# Shaping an antibody against a HigA antidote protein

Let's begin with a proline. It sits near the end of a helix in our target, a HigA family addiction module antidote protein from Betaproteobacteria, and our binder, an antibody Fv, lays a loop against it.

Here is the target: MQAARHPLPRAPGLPPGVSPRAPWHPGRFLRHNYLAPLGLSQSEAARRLGVSRRRLHELVQGQRDMTPDTAIRCALVFHSDANFWLALQAAWDSFYAWKQLRAQLAGSH

Here is the starting binder: VH: QITLKESGPTLVKPTQTLTLTCTVSGFSLTDSVVNWIRQPPGKALEWLGVIGRLGVPNYNAAFMSRLTITKDNSKNQVVLTMNNMDPVDTATYYCARGGDGDLIGLFDYWGQGTLVTVSS VL: DIQMTQSPSSLSASVGDRVTITCKASQDIYNDLAWYQQKPGKAPKLLIYDATNRFTGVPDRFSGSGYGTDFTFTISSLQPEDIATYFCQQYFDTPFTFGQGTKLEIK

Computed backbone of the complex, before any changes:
Amino acid sequence: MQAARHPLPRAPGLPPGVSPRAPWHPGRFLRHNYLAPLGLSQSEAARRLGVSRRRLHELVQGQRDMTPDTAIRCALVFHSDANFWLALQAAWDSFYAWKQLRAQLAGSH
Amino acid sequence: QITLKESGPTLVKPTQTLTLTCTVSGFSLTDSVVNWIRQPPGKALEWLGVIGRLGVPNYNAAFMSRLTITKDNSKNQVVLTMNNMDPVDTATYYCARGGDGDLIGLFDYWGQGTLVTVSS
Amino acid sequence: DIQMTQSPSSLSASVGDRVTITCKASQDIYNDLAWYQQKPGKAPKLLIYDATNRFTGVPDRFSGSGYGTDFTFTISSLQPEDIATYFCQQYFDTPFTFGQGTKLEIK
Repeated sequence: MQAARHPLPRAPGLPPGVSPRAPWHPGRFLRHNYLAPLGLSQSEAARRLGVSRRRLHELVQGQRDMTPDTAIRCALVFHSDANFWLALQAAWDSFYAWKQLRAQLAGSH
Repeated sequence: QITLKESGPTLVKPTQTLTLTCTVSGFSLTDSVVNWIRQPPGKALEWLGVIGRLGVPNYNAAFMSRLTITKDNSKNQVVLTMNNMDPVDTATYYCARGGDGDLIGLFDYWGQGTLVTVSS
Repeated sequence: DIQMTQSPSSLSASVGDRVTITCKASQDIYNDLAWYQQKPGKAPKLLIYDATNRFTGVPDRFSGSGYGTDFTFTISSLQPEDIATYFCQQYFDTPFTFGQGTKLEIK
């Protein structure tokens, strides 16, 4: 009867490719590795990227995703690899998706 | 422990050039941004500019024509140069570290400040 | 430029009182707001950043709140060593600008 129903373990281990520690948000990486070295304010960075000041603020604060559009703009302005920015976002997303699922499995009932 | 200290002349005549040196300790200029801020007597603080970790400066537009900020990482020094001084430029001049080292616009540790008087 | 307006410009209070200072930005600055303490003849000290976060070593009696344009700084129970001028500062856009300050005195 019960043999047909075990889609997920009760206490699964860390999935392959998920960071064991909270990664930096791509916006924090942008601030630390591009804005601070170049002495750029967020207002000047937003102007160079051609994005709204709100959009950049939310990104740097970790409240907005590094989208493919923003990744391309960062690659053009800072001469960086667009796929690198997307990989940072994927690491963030997978870590927090795992953390949420683990909490749901621990708290179901 | 993190410290910043401003040094330079305390009296400058009108039209002369001011040069101030900020000497830092307890952190590296390759790890942090440094700002210059001034406070005229009895008035609000005014941000002058910042120098980034790679030595790229950014200035307040109101001072940009007269202002140069440079640094020497090996000497732990940030240098402010302000041309064509006027009595209205009389102020206490501070250097300050960016928040957590790299956050531009937030000033977490300040030097003691140096009063510069501009008079004939 | 973003104008920062503080209220009140001066304040007298007794030891143990709750003290509140407000700061208004001329445009939305989100949470890019700091509060500083400056004692006479001394450099400013950072107390609060990102509108609500206490800086390292800052006592629990100091707090900040607000988002957007309206911000509040609070001392929950005034101590004698809190005599100072307090001011807000925005770091949303250059030039980074400061409020005019609130001088706090003990009755």

Nothing has been assayed, so every structure and every effect on binding is a model's prediction. Numbering is sequential along each chain. I call binder residues heavy or light; the others belong to the target.

The heavy chain meets that proline, P37, within the stretch from R31 to L40. The light chain reaches S43, R53, R54 and H57. Each variant is built on the best design so far, the incumbent.

## Light N31->K + light T94->R

Light N31 hydrogen-bonds to H57, and light T94 grazes S41. Versus the incumbent, this variant is probably the weaker binder. The model cannot place it reliably. Added positive charge may suit this arginine-bearing surface poorly, but we can't blame either substitution alone.

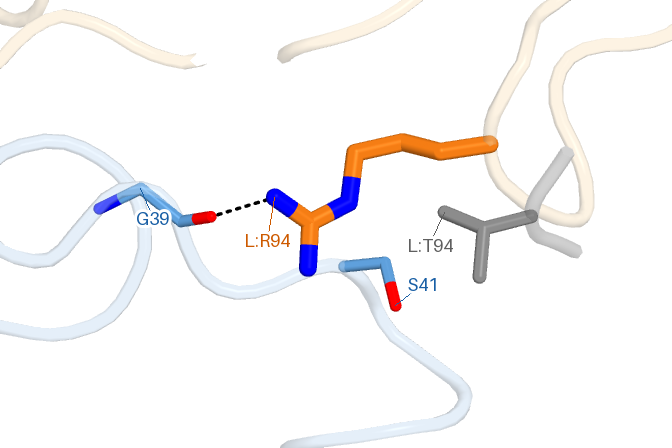
Light T94->R is shown near G39 and S41, with the old side chain gray, the new one orange and target residues blue. Each close-up shows one of several predicted models, with close polar atoms joined by dashes; some don't hold up in repeat predictions, and the text doesn't count them.

## Heavy V33->I + heavy N58->D

Heavy V33 rests against A36, while heavy N58 hydrogen-bonds to the backbone of L38 and G39. Put this pair on the binder, and predicted binding goes down. Again, no trustworthy complex emerges. Aspartate lacks asparagine's hydrogen-bond donor, which could matter, as could isoleucine's extra bulk.

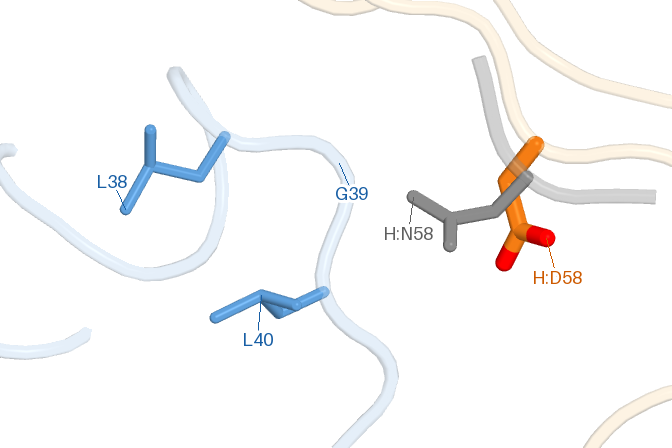
Heavy N58->D appears beside L38, G39 and L40.

## Heavy R53->Y

Heavy R53, in CDR-H2, leans on P37, hydrogen-bonds to the H32 backbone, and pairs backbone to backbone with A36 and P37. The predicted direction for binding: sharply upward.

Tyrosine keeps those interactions, adds a hydrogen bond to the H32 side chain, and spreads over H32 and A36, although heavy D102 leaves A36. A flat ring likely covers this helix better than a flexible, charged chain. We carry it forward.

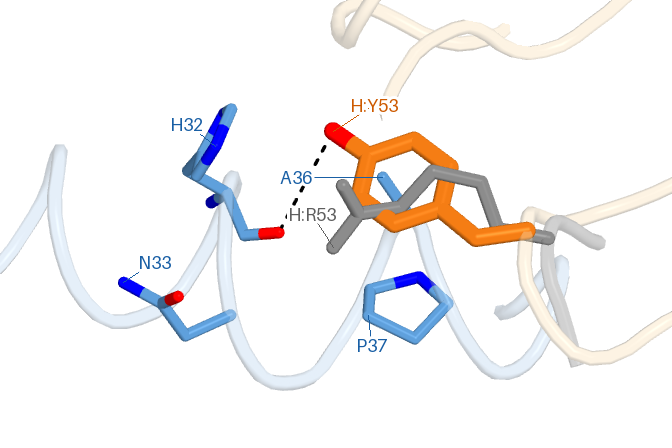
Heavy R53->Y is drawn with H32, N33, A36 and P37.

## Heavy L103->I

In CDR-H3, heavy L103 lies against R31. If I had to sum up the prediction in a word, it'd be neutral. Isoleucine touches the same residue, suggesting that either shape serves. The incumbent stays.

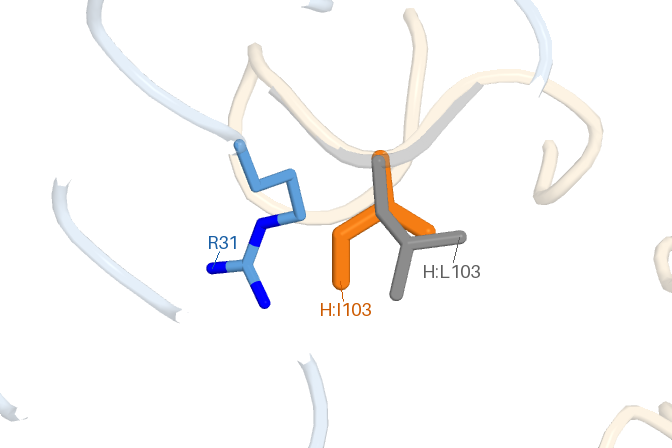
Heavy L103->I sits beside target R31.

## Light D32->N + light F92->L

Light D32 forms a salt bridge with target R53 and a hydrogen bond with H57. Light F92 lies on that arginine, its backbone bonding to S43 and R53. With this pair in place, predicted binding rises.

Light N32 gives up the bridge but bonds to Q42 and H57. Light L92 nestles against Q42 and R53, still holding S43. Nearby, light Q27 gains a hydrogen bond to R53, light N31 gains one to Q61, and light D28 bridges to R54. The benefit may come from this broader network. Both substitutions join the incumbent.

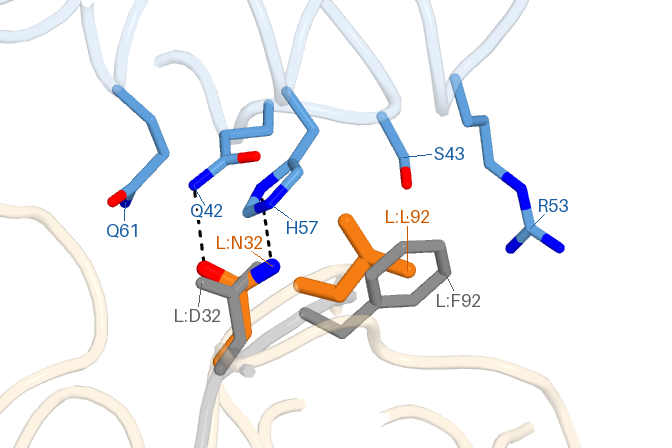
Light D32->N + light F92->L appear with Q42, S43, R53, H57 and Q61.

## Heavy Y53->L + light N32->D + light L92->F

Heavy Y53 covers H32, A36 and P37. The light pair, returning here to its starting identities, touches Q42, S43, R53 and H57. Modelled affinity, with the incumbent as reference, decreases.

Heavy L53 loses H32, and the light chain's newer network dissolves. Both plausibly hurt, despite the restored R53 bridge and fresh heavy-chain links to E44 and R31.

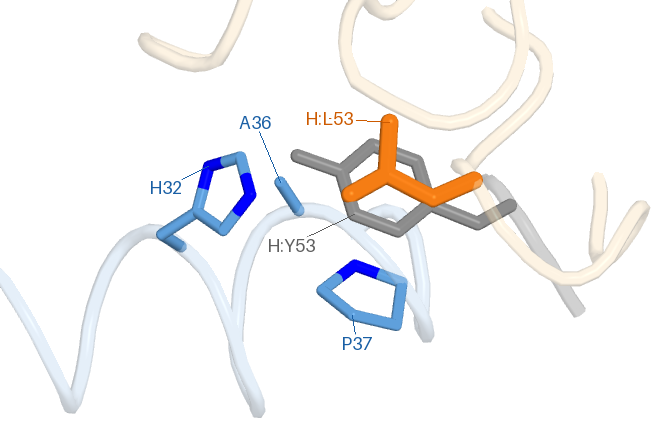
Heavy Y53->L is shown against H32, A36 and P37.

## Heavy V33->T + heavy D102->N + light D93->E

Heavy V33 touches A36, heavy D102 bridges to R31 and bonds to H32, and light D93 touches S43 and bridges to R47. Against the incumbent, this variant is expected to bind more weakly.

Heavy T33 keeps A36, and light E93 switches its bridge to R53. Heavy N102 holds R31 only through a backbone hydrogen bond, and both it and heavy Y53 lose H32. I suspect the missing charge, though it isn't tested alone.

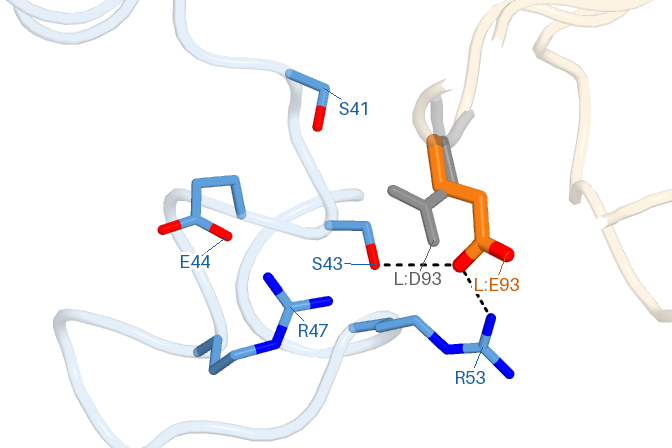
Light D93->E appears among S41, S43, E44, R47 and R53.

## Heavy Y53->I + light Y30->F + light D93->N

Heavy Y53 engages H32, A36 and P37. Light Y30 spans R53, R54 and H57, bonding to the R54 backbone, while light D93 meets S43 and R47. With these on the binder, computed binding is down.

Heavy I53 loses H32, light F30 keeps its packing without the hydrogen bond, and light N93 bonds to S43 but drops R47. New bonds to E44 elsewhere apparently don't compensate.

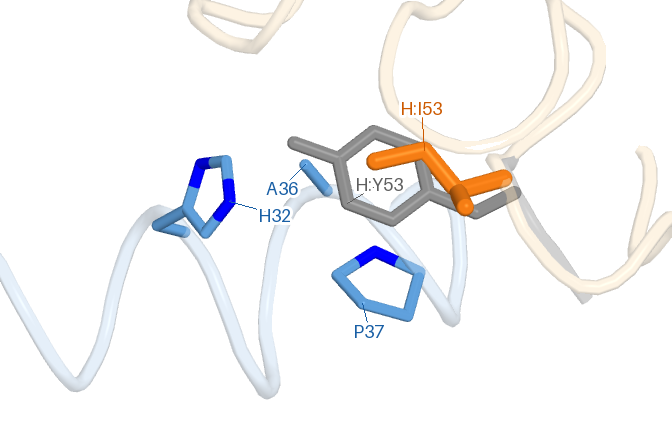
Heavy Y53->I is drawn beside H32, A36 and P37.

## Heavy Y53->F + light L92->D

Heavy Y53 hydrogen-bonds to H32, and light L92 presses against Q42 and R53. In summary, the predicted direction is downward.

Phenylalanine preserves the packing but has no hydroxyl for H32. Light D92 trades its packing for a salt bridge to R53, while neighbouring hydrogen bonds to R53, H57 and Q61 disappear. Either substitution could be responsible.

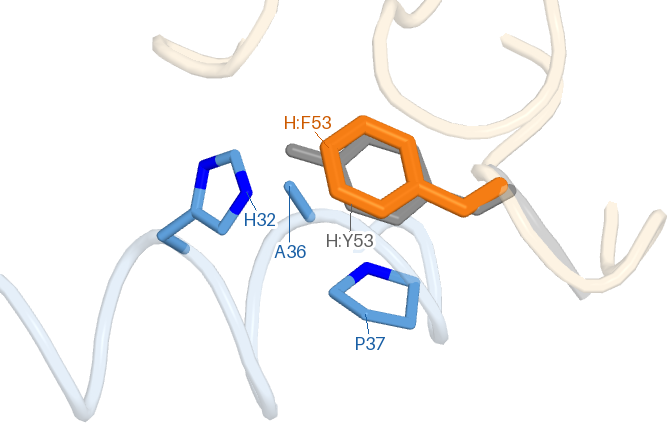
Heavy Y53->F appears with H32, A36 and P37.

## Light F96->D

Light F96, in CDR-L3, rests on the loop residue S41. The prediction in a word is worse, and by a wide margin. There is no dependable structure to inspect, but replacing a large ring with a small charge probably removes packing and may bury an unpaired acid.

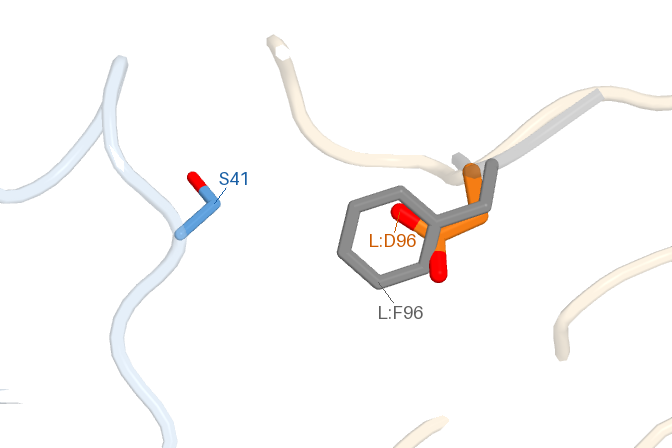
Light F96->D is shown next to S41.

## Heavy L54->V + heavy G55->D + light F96->N

Heavy L54 grips P37 through packing and a backbone bond, heavy G55 has no lasting contact, and light F96 touches S41. With these in place, predicted binding falls steeply.

The docking becomes uncertain. Losing the light F96 ring again is a plausible cause, though the heavy substitutions may contribute.

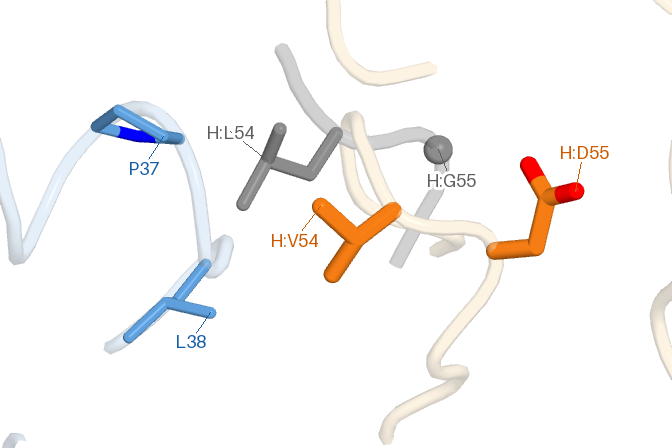
Heavy L54->V + heavy G55->D appear near P37 and L38.

## Heavy G99->V

Heavy G99, in CDR-H3, makes no consistent contact with the target. Modelled affinity, relative to the incumbent, decreases greatly. Valine makes none either, so contacts don't explain this. Perhaps the loop needs glycine's small size or backbone freedom.

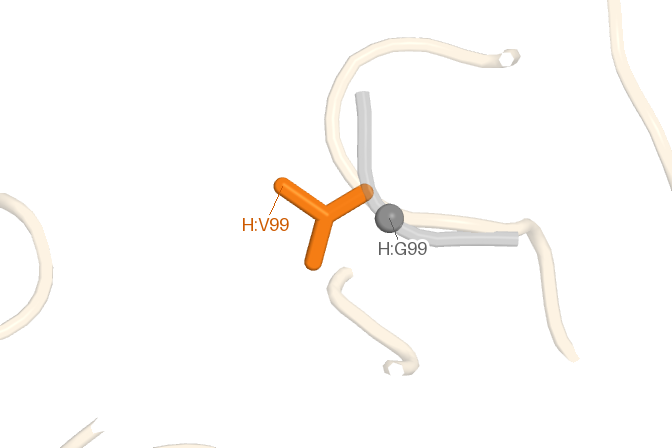
Heavy G99->V is shown with no target residue near enough to draw.

## Heavy L103->I + heavy I104->V + light Y30->F

Heavy L103 touches R31, and heavy I104 covers A36, G39 and L40. Light Y30 lies across R53, R54 and H57, bonding to the R54 backbone. Versus the incumbent, this variant is predicted to be the stronger binder.

Most packing persists, but heavy V104 releases A36 and light F30 loses the hydrogen bond. These contacts offer no clear reason for the gain. All three substitutions go forward together.

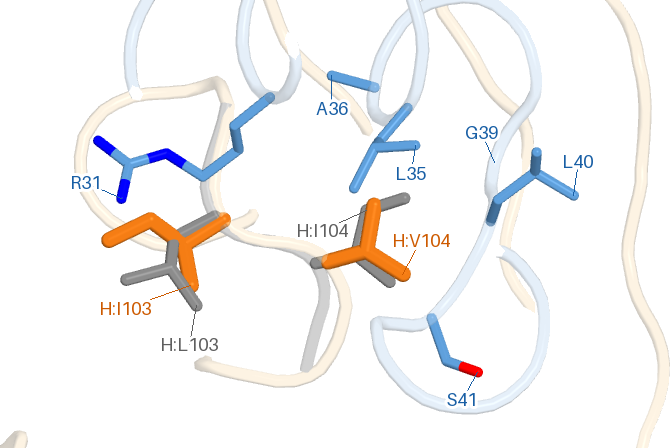
Heavy L103->I + heavy I104->V appear with R31, L35, A36, G39, L40 and S41.

## Heavy L54->I

Heavy L54 sits on P37 and bonds to its backbone. With isoleucine there, predicted binding is flat. It keeps those contacts and reaches L38, while heavy V50 meets G39. The extra touches seem to add little, and we keep leucine.

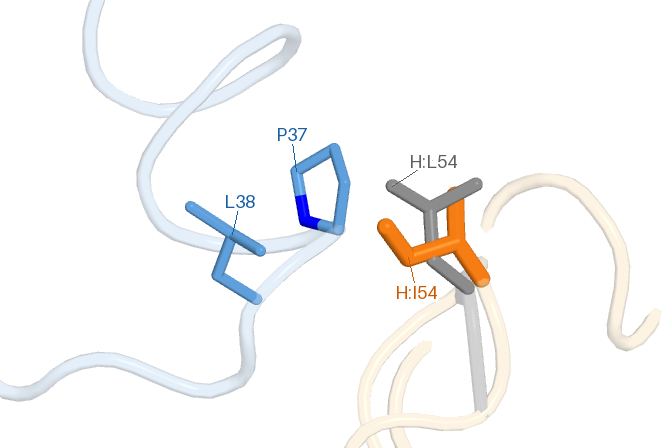
Heavy L54->I is drawn beside P37 and L38.

## Light N31->R

Light N31 now only brushes H57 and Q61. The predicted shift in binding: essentially none. Arginine skims the same residues plus Q63, probably too loosely to matter. The incumbent stands.

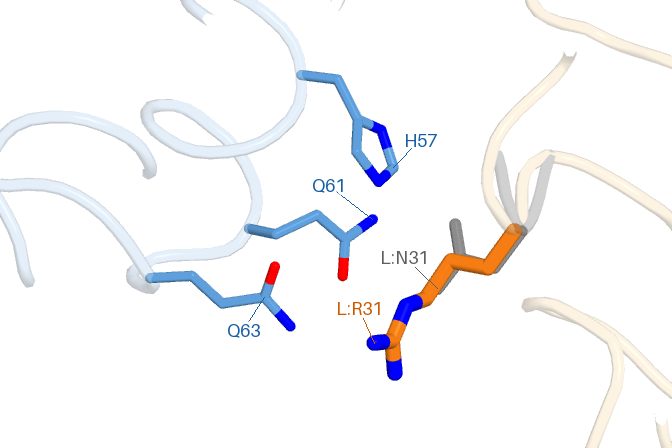
Light N31->R appears near H57, Q61 and Q63.

## What this target wants

The best design carries heavy R53->Y + heavy L103->I + heavy I104->V + light Y30->F + light D32->N + light F92->L. It is predicted to bind far better than the start, with a confidently modelled interface.

Here is its sequence: VH: QITLKESGPTLVKPTQTLTLTCTVSGFSLTDSVVNWIRQPPGKALEWLGVIGYLGVPNYNAAFMSRLTITKDNSKNQVVLTMNNMDPVDTATYYCARGGDGDIVGLFDYWGQGTLVTVSS VL: DIQMTQSPSSLSASVGDRVTITCKASQDIFNNLAWYQQKPGKAPKLLIYDATNRFTGVPDRFSGSGYGTDFTFTISSLQPEDIATYFCQQYLDTPFTFGQGTKLEIK

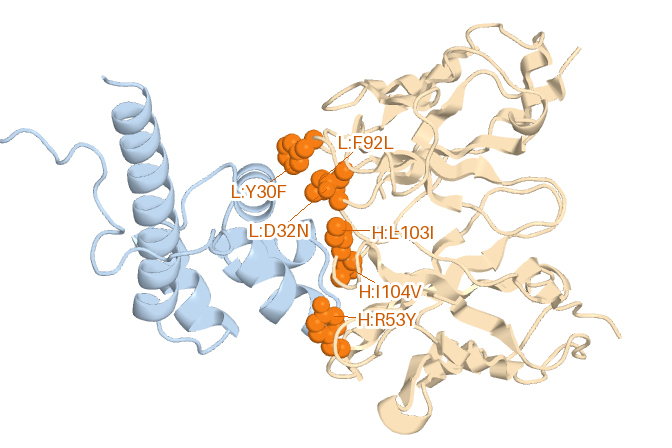
The whole final complex shows the target in pale blue, the binder in pale orange and the changed side chains as orange spheres.

On the heavy chain, the predictions favor tyrosine at 53, over A36 and P37. It is the clearest single gain, although its H32 contacts are absent from the final model. They also favor keeping an acid at heavy 102 for R31 and H32, and asparagine at heavy 58 for the G39 backbone, though neither is tested alone. Leucine or isoleucine serves at heavy 54 and 103, with valine at heavy 104 against G39 and L40.

On the light chain, they favor an aromatic ring at 30, across R53, R54 and H57, and neutral asparagine at 32 together with leucine at 92, around Q42.

Above all, they favor keeping light F96 against S41 and leaving heavy G99 alone. Avoid small polar replacements for that ring and added bulk at that glycine, and don't assume that a new salt bridge makes a better design.